Side-chain preferences of a minibinder against a mannose-specific PTS component

A histidine, set on a strand among hydrophobic and basic side chains, marks the site considered here on the PTS system mannose-specific EIIBCA component of Candidatus Cloacimonadota. All structures and binding outcomes below are computed, and none has been measured.

Target sequence: MNRLIEPELVKIVNSFDSKNDCLAYMVGLLAESGCLNKPDRFLAAVKGREEIMSTGIGKGVALPHARDLTVNALKMAVCVIRQPLDFMSVDNLPVQLVFMIAVPQDLNKEYMKILRILAEYLRDNDRRQNLINARDEEELYNEVQHIEETMFNALTI

Starting minibinder: MPLPLIIFLQYEISEAAKGVEDPKVKKAYEDFVKKIEKMPGTEEDLSIFLKDMKDILDLNDKIRQ

Backbone model:
């Protein structure tokens, strides 16, 4: 089964002490799903990417990610954070919605398709707020499934 | 949000282009990056950006056929 998002990858967390704690938590989710052959290496790659330019793209959204040889399947984790977290976002606003993407080295085109679809979805304030305001993880997962259905169609070509 | 998202996507596209072997697709990525360097970052700019990005990805699909 080539599913990008699993229920176990969709979480609501009350708060994180730091950006790095959030990144480590989400890498842990991806590691438990089995897509990371070397979780510590993937976490380092994610942190390295953040150091180039924050993936906090504004309006409470961040897209931490890494493409690495030790990623064995394209997977995405989604986290809503109740207490906004300083993610050093480019608009200087704290983050409540984080999509972490684990990208196999050879899936560049698929990765770019995911980024475009996420950008189209997340530019819409109502869609961002629907995700941020999800009451529980089941509701959040259902909302995320709509995004994944769009990605599935784009990725099967 | 448009300008930060455009800058983010521009960086990601530039890095992805380094791995592209087909000269036609590679040139399309490079031309796209240059086009967006001068965008003021409006909502219309983001719409143009995302449409052009889709067109490049569709071109890549056609070449692999």
């Amino acid at each position: 089964m080539n599913r990008l998002i699993e229920p176990e990858l969709v979480k609501i967390v009350n708060s994180f002490d730091s950006k790095n704690d959030c990144l480590a938590y989400m890498v842990g989710l991806l590691a438990e799903s089995g897509c990371l052959n070397k979780p510590d290496r993937f976490l380092a790659a994610v942190k390295g990417r953040e150091e180039i330019m924050s993936t906090g793209i504004g309006k409470g959204v961040a897209l931490p990610h890494a493409r690495d040889l030790t990623v064995n399947a394209l997977k995405m984790a989604v986290c809503v954070i109740r207490q906004p977290l300083d993610f050093m976002s480019v608009d200087n606003l704290p983050v409540q919605l984080v999509f972490m993407i684990a990208v196999p080295q050879d899936l560049n085109k698929e990765y770019m398709k995911i980024l475009r679809i996420l950008a189209e979805y997340l530019r819409d304030n109502d869609r961002r707020q629907n995700l941020i305001n999800a009451r529980d993880e089941e509701e959040l997962y259902n909302e995320v499934q709509h995004i994944e259905e769009t990605m599935f169609n784009a990725l099967t070509i | 949000m448009p300008l930060p998202l455009i800058i983010f996507l521009q960086y990601e596209i530039s890095e992805a282009a380094k791995g592209v072997e087909d000269p036609k697709v590679k040139k399309a990525y490079e031309d796209f990056v240059k086009k967006i360097e001068k965008m003021p970052g409006t909502e219309e700019d983001l719409s143009i950006f995302l449409k052009d990005m889709k067109d490049i990805l569709d071109l890549n699909d056609k070449i692999r056929q």

The 65-residue binder meets the target with its first and third helices. Helix 1 lies across that histidine, H65, while helix 3 follows the target's helical face from K109 to R123. Each variant is made from, and compared with, the working design, meaning the best sequence so far.

With L50R in helix 3, predicted affinity falls sharply. Binder L50 rests against target A119 and E120, but the variant has no reliably modelled pose. A long cation plausibly fits poorly between the target's R116 and R123.

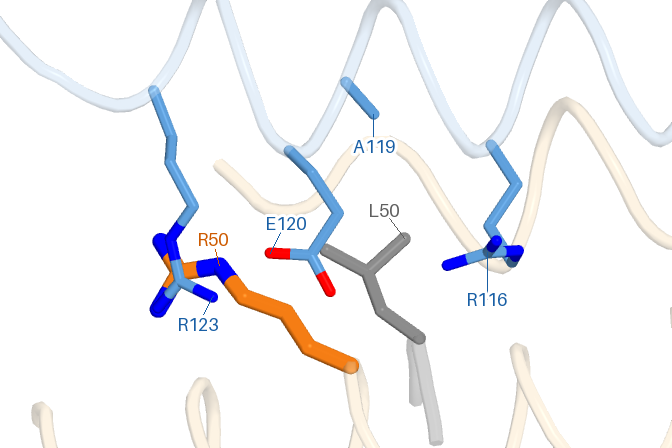
L50R, overlaid on the earlier pose near target R116, A119, E120 and R123, with the old side chain gray, the new orange and target residues blue. Each close-up shows one of several predicted models, with close polar atoms joined by dashes; the text goes by what most predictions agree on, which may be fewer bonds.

The E12Y and M53W double variant is expected to bind far less avidly than the working design. In helix 1, E12 forms a salt bridge with target R49 and hydrogen bonds with H65 and Y111; in helix 3, binder M53 contacts target M112 and R116. No dependable pose emerges, and neither bulky replacement can be blamed alone.

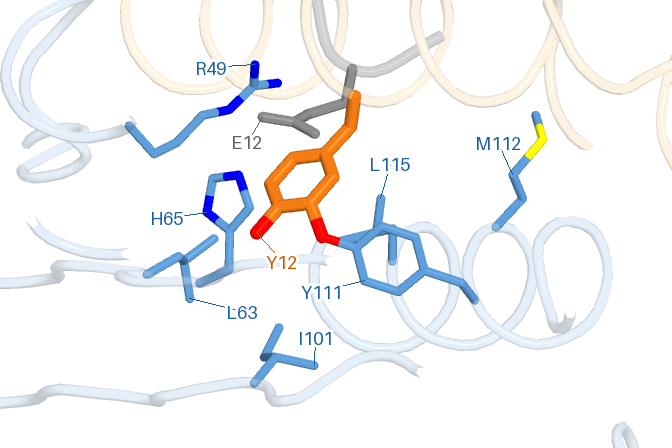
E12Y among target R49, H65, Y111 and L115.

Introducing Y11F and E12N greatly lowers predicted binding, again leaving the pose uncertain. Binder Y11, which lies against target R49, I52 and M53, loses its hydroxyl, while position 12 loses charge and reach. Either change could be responsible.

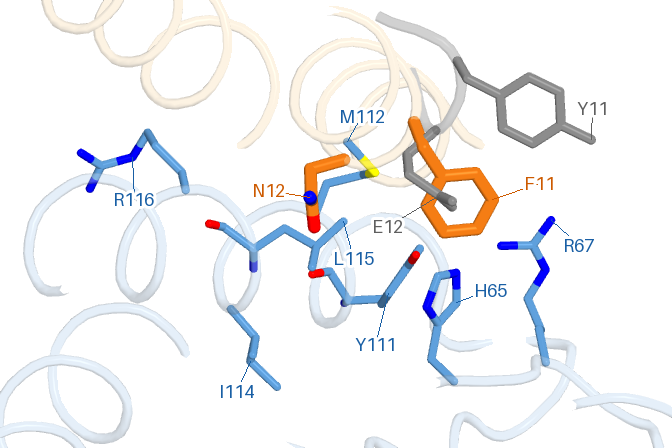
Y11F and E12N, overlaid on the earlier pose near target H65, Y111 and L115.

The R64D variant is predicted to associate with the target more readily, and becomes the working design. At the end of helix 3, R64 holds a positive charge near target K109. Aspartate replaces that likely repulsion with a salt bridge.

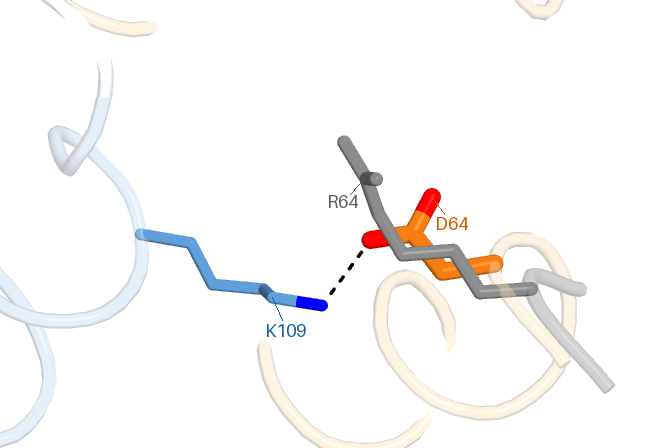
R64D beside target K109.

Carrying M1S, the binder is computed to be stronger, and the substitution is kept. The terminal methionine lies against target I57, K59 and V61, whereas serine only grazes K59. Lost contact does not explain a gain, though a smaller residue may let the adjoining helix settle better.

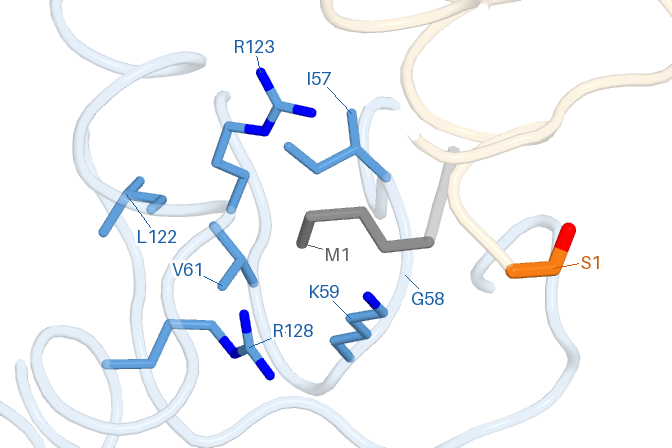
M1S near target I57, K59 and V61.

For L57V, modelled binding worsens. This helix 3 leucine spans target M112 and K113, but valine reaches only K113. Its shorter side chain and lower helical propensity may both contribute.

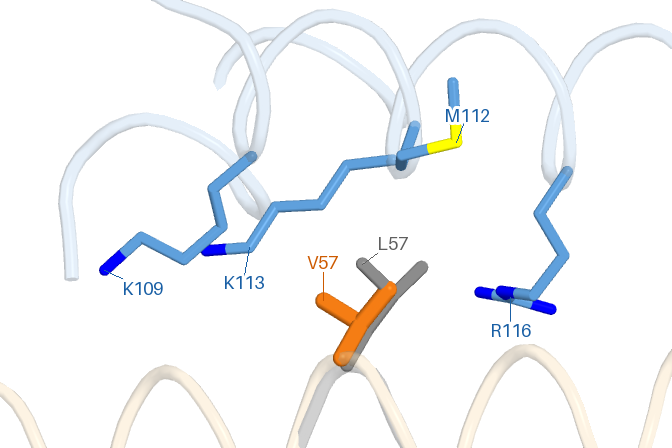
L57V facing target M112 and K113.

With Q10K and G19I in helix 1, predicted affinity increases, and both are carried forward. Position 10 has no lasting target contact in either form. Isoleucine reaches target N108, which glycine does not, and binder P4 gains contact with target D91. Added packing or a steadier helix could be responsible, but the substitutions are not tested separately.

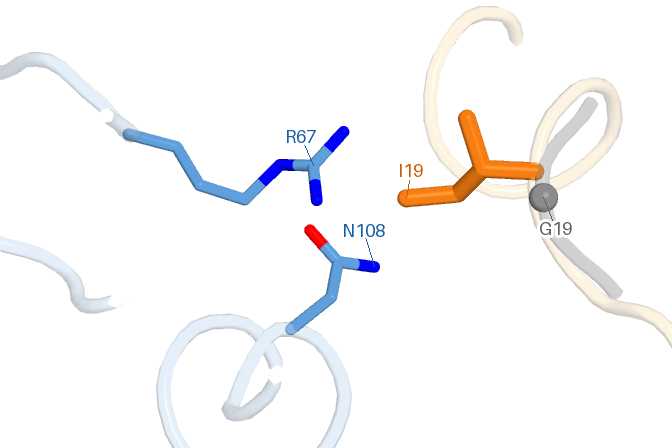
G19I near target R67 and N108.

The L9V variant is expected to bind less avidly. In helix 1, L9 only brushes target A119, while valine settles against L115. The cost may lie nearer the terminus, where binder P4 loses target I57 and D91, and binder L5 loses its backbone hydrogen bond to I57.

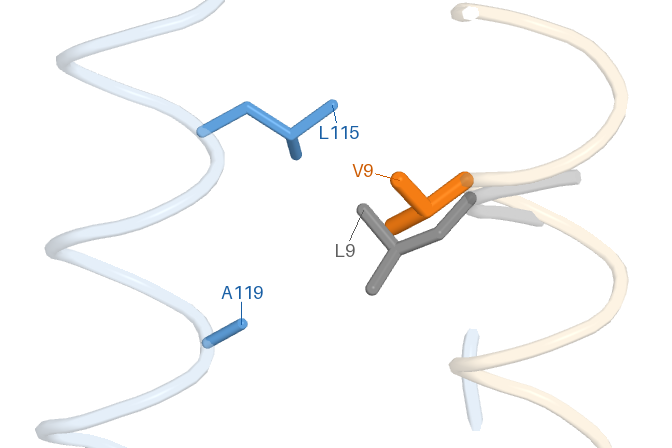
L9V beside target L115 and A119.

Introducing I19D and K54W lowers predicted binding by a wide margin. Aspartate exchanges contact with target N108 for a salt bridge to R67. In helix 3, tryptophan keeps the lysine's contact with target R116 and adds K113, I117 and A154. These apparently richer contacts do not account for the loss.

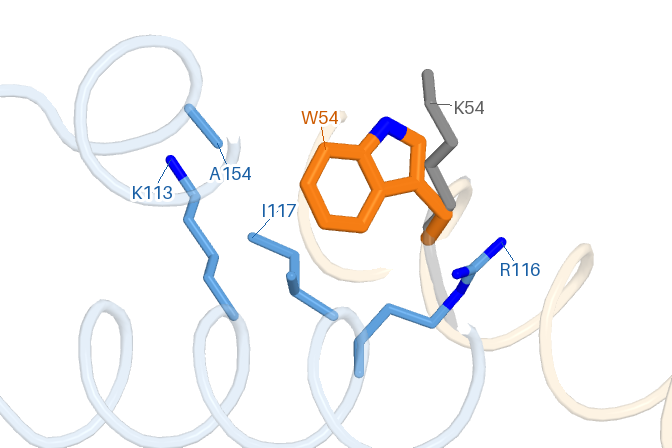
K54W among target K113, R116, I117 and A154.

The L57N variant is predicted to associate less readily. Like valine, asparagine keeps target K113 but loses M112, which binder M53 also ceases to touch. Together, these variants suggest that position 57 benefits from leucine's hydrophobic reach.

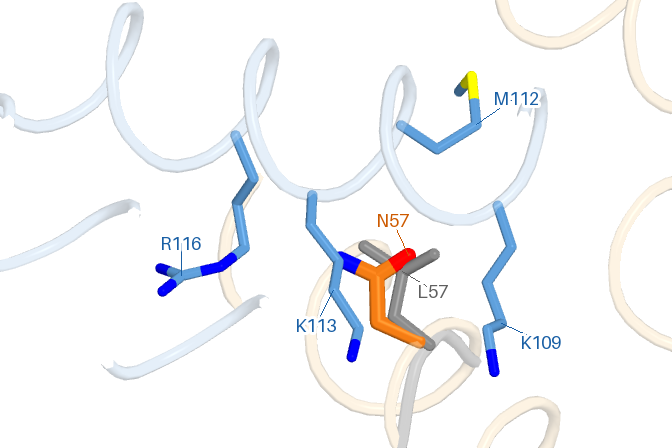
L57N facing target M112 and K113.

Carrying E12Y alone, the binder is computed to be far weaker. Tyrosine hydrogen bonds to target R49, H65 and Y111, but the salt bridge is gone, as are binder P4's contacts with target I57 and D91 and the backbone bond from binder L5. The pocket appears to favor a carboxylate, and the ring may also displace helix 1.

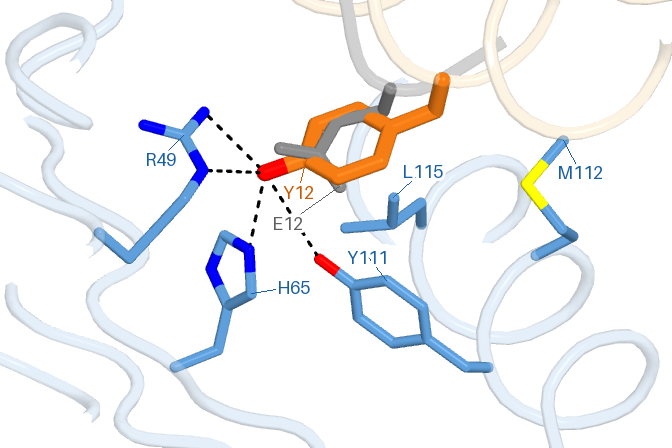
E12Y with target R49, H65, Y111, M112 and L115.

For F32L with L46T, modelled binding improves, and both enter the working design. Position 32, in helix 2, makes no persistent target contact, and position 46, in helix 3, touches target R123 before and after. Binder P4 gains target G58 and binder L5 gains R123, while binder M53 loses M112. A small rearrangement of the helices is plausible, with neither substitution isolated.

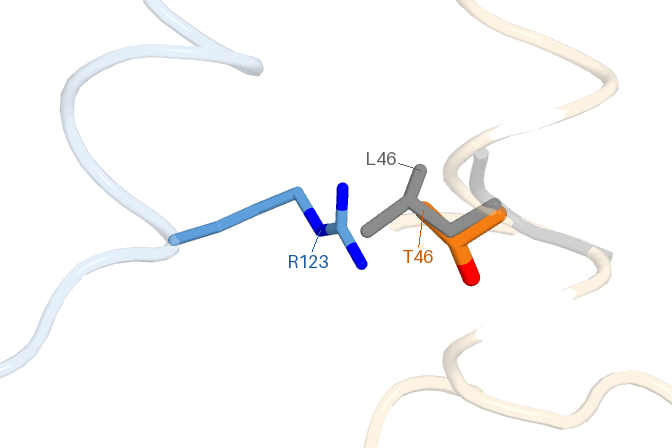
L46T beside target R123.

With P4Y and L5F at the start of helix 1, predicted affinity decreases. Tyrosine retains target D91 but loses proline's contacts with I57 and G58. Phenylalanine trades target A119 for L122, and the backbone hydrogen bond to I57 disappears. The rings may keep the helix from approaching this target loop closely.

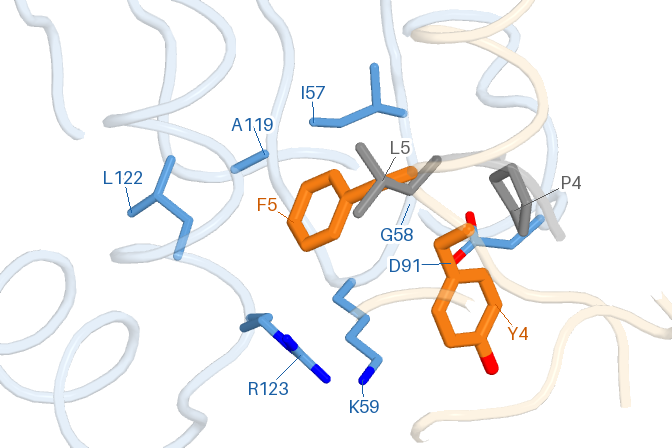
P4Y and L5F near target I57, G58, D91 and L122.

The A16E and L57V variant is expected to bind far less avidly. In helix 1, glutamate keeps alanine's contact with target M112 and pairs with R67, while valine here retains both M112 and K113. However, binder I19 loses its contact with R67, and binder D61 its salt bridge to target K109. Since L57V alone costs less in an earlier background, A16E may add to the penalty.

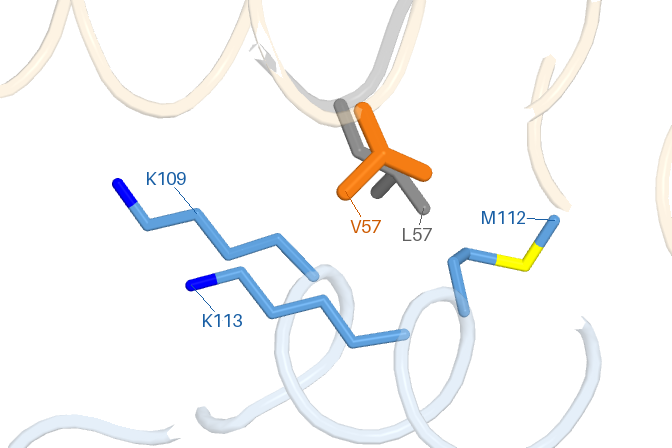
L57V near target K109, M112 and K113.

Introducing N60D leaves predicted binding about the same, so the working design keeps asparagine. Both side chains rest against target K109 from helix 3. The added charge forms no salt bridge, which may be why it brings no clear benefit.

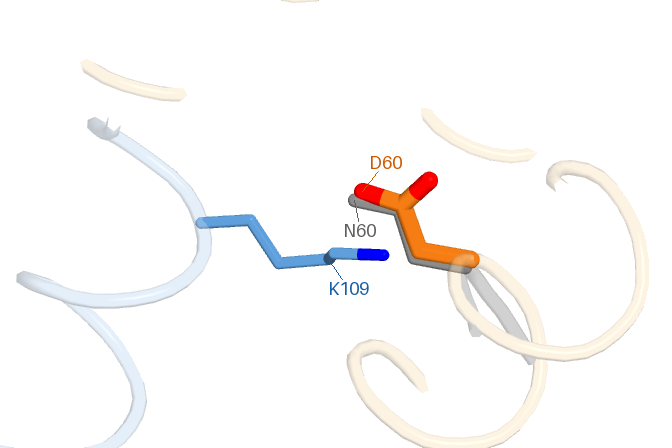
N60D beside target K109.

The A16F and D61E variant is predicted to associate less readily. Phenylalanine extends beyond target M112 to N108 and K109, and glutamate preserves the salt bridges from helix 3 to K109 and K113. Binder I19 again loses target R67, hinting that larger residues at position 16 disturb their neighbors, although D61E may contribute.

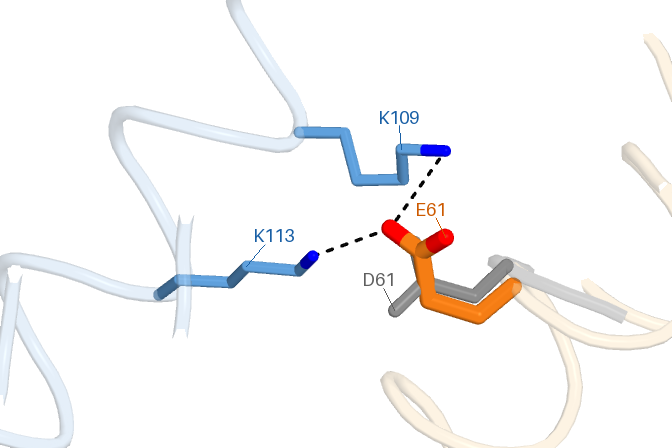
D61E with target K109 and K113.

Carrying M53D, the binder is computed to be weaker. Aspartate touches target R116, as methionine does, without forming a salt bridge, and binder L50 shifts from target A119 toward R123. An unpaired charge at the interface may cost more in lost hydration than it returns.

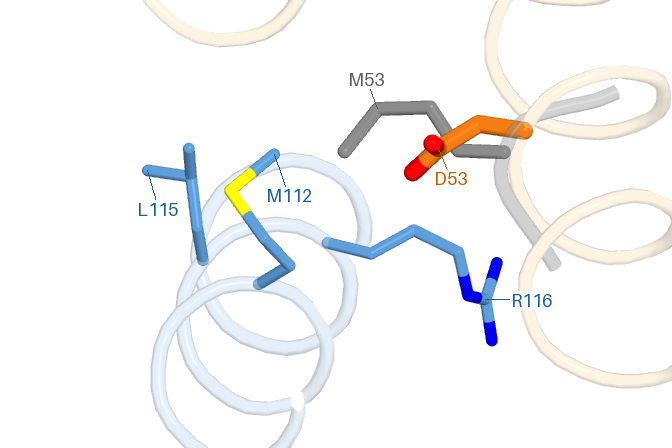
Binder M53D near target M112, L115 and R116.

For F8N, modelled binding roughly holds, and the working design is unchanged. From helix 1, phenylalanine contacts target T55, I57, L63, H65 and L115, whereas asparagine keeps only I57. The contacts do not explain why so much packing can be spared.

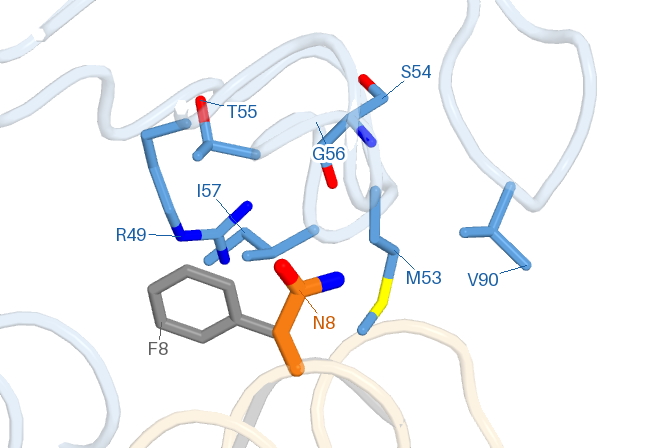
F8N near target T55, G56 and I57.

The best design overall combines M1S, Q10K, G19I, F32L, L46T and R64D, and is predicted to bind far better than the starting sequence, with a confidently modelled interface.

Final sequence: SPLPLIIFLKYEISEAAKIVEDPKVKKAYEDLVKKIEKMPGTEEDTSIFLKDMKDILDLNDKIDQ

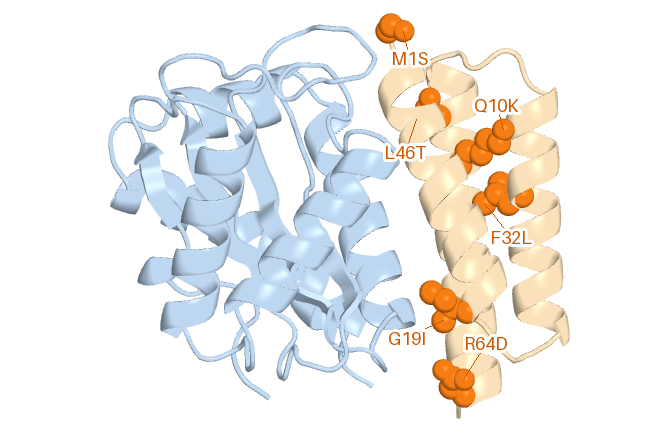
The final complex, with the target pale blue, the binder pale orange and side chains that differ from the start as orange spheres.

On helix 1, the predictions most clearly favor glutamate at position 12, paired with target R49 and hydrogen bonded to H65 and Y111. They also favor binder P4 and L5 close against the target's I57 loop, with the backbone hydrogen bond intact, along with serine over methionine at position 1 and leucine over valine at 9. Alanine at 16 and isoleucine at 19 are supported only by paired substitutions. Binder F8, despite its broad contacts, tolerates asparagine.

On helix 3, the predictions favor the hydrophobic L50, M53 and L57 along the target surface from M112 to E120, with acidic residues at either end. Binder E43 pairs with target K59 and R123, binder D61 with K109 and K113, and binder D64 with K109. They disfavor arginine at 50 or 64, aspartate at 53, a shorter or polar side chain at 57, and aromatic rings at 4 and 5 together. Added bulk or negative charge is not rewarded in itself; the clear predicted gain from charge comes where a salt bridge replaces a repulsion.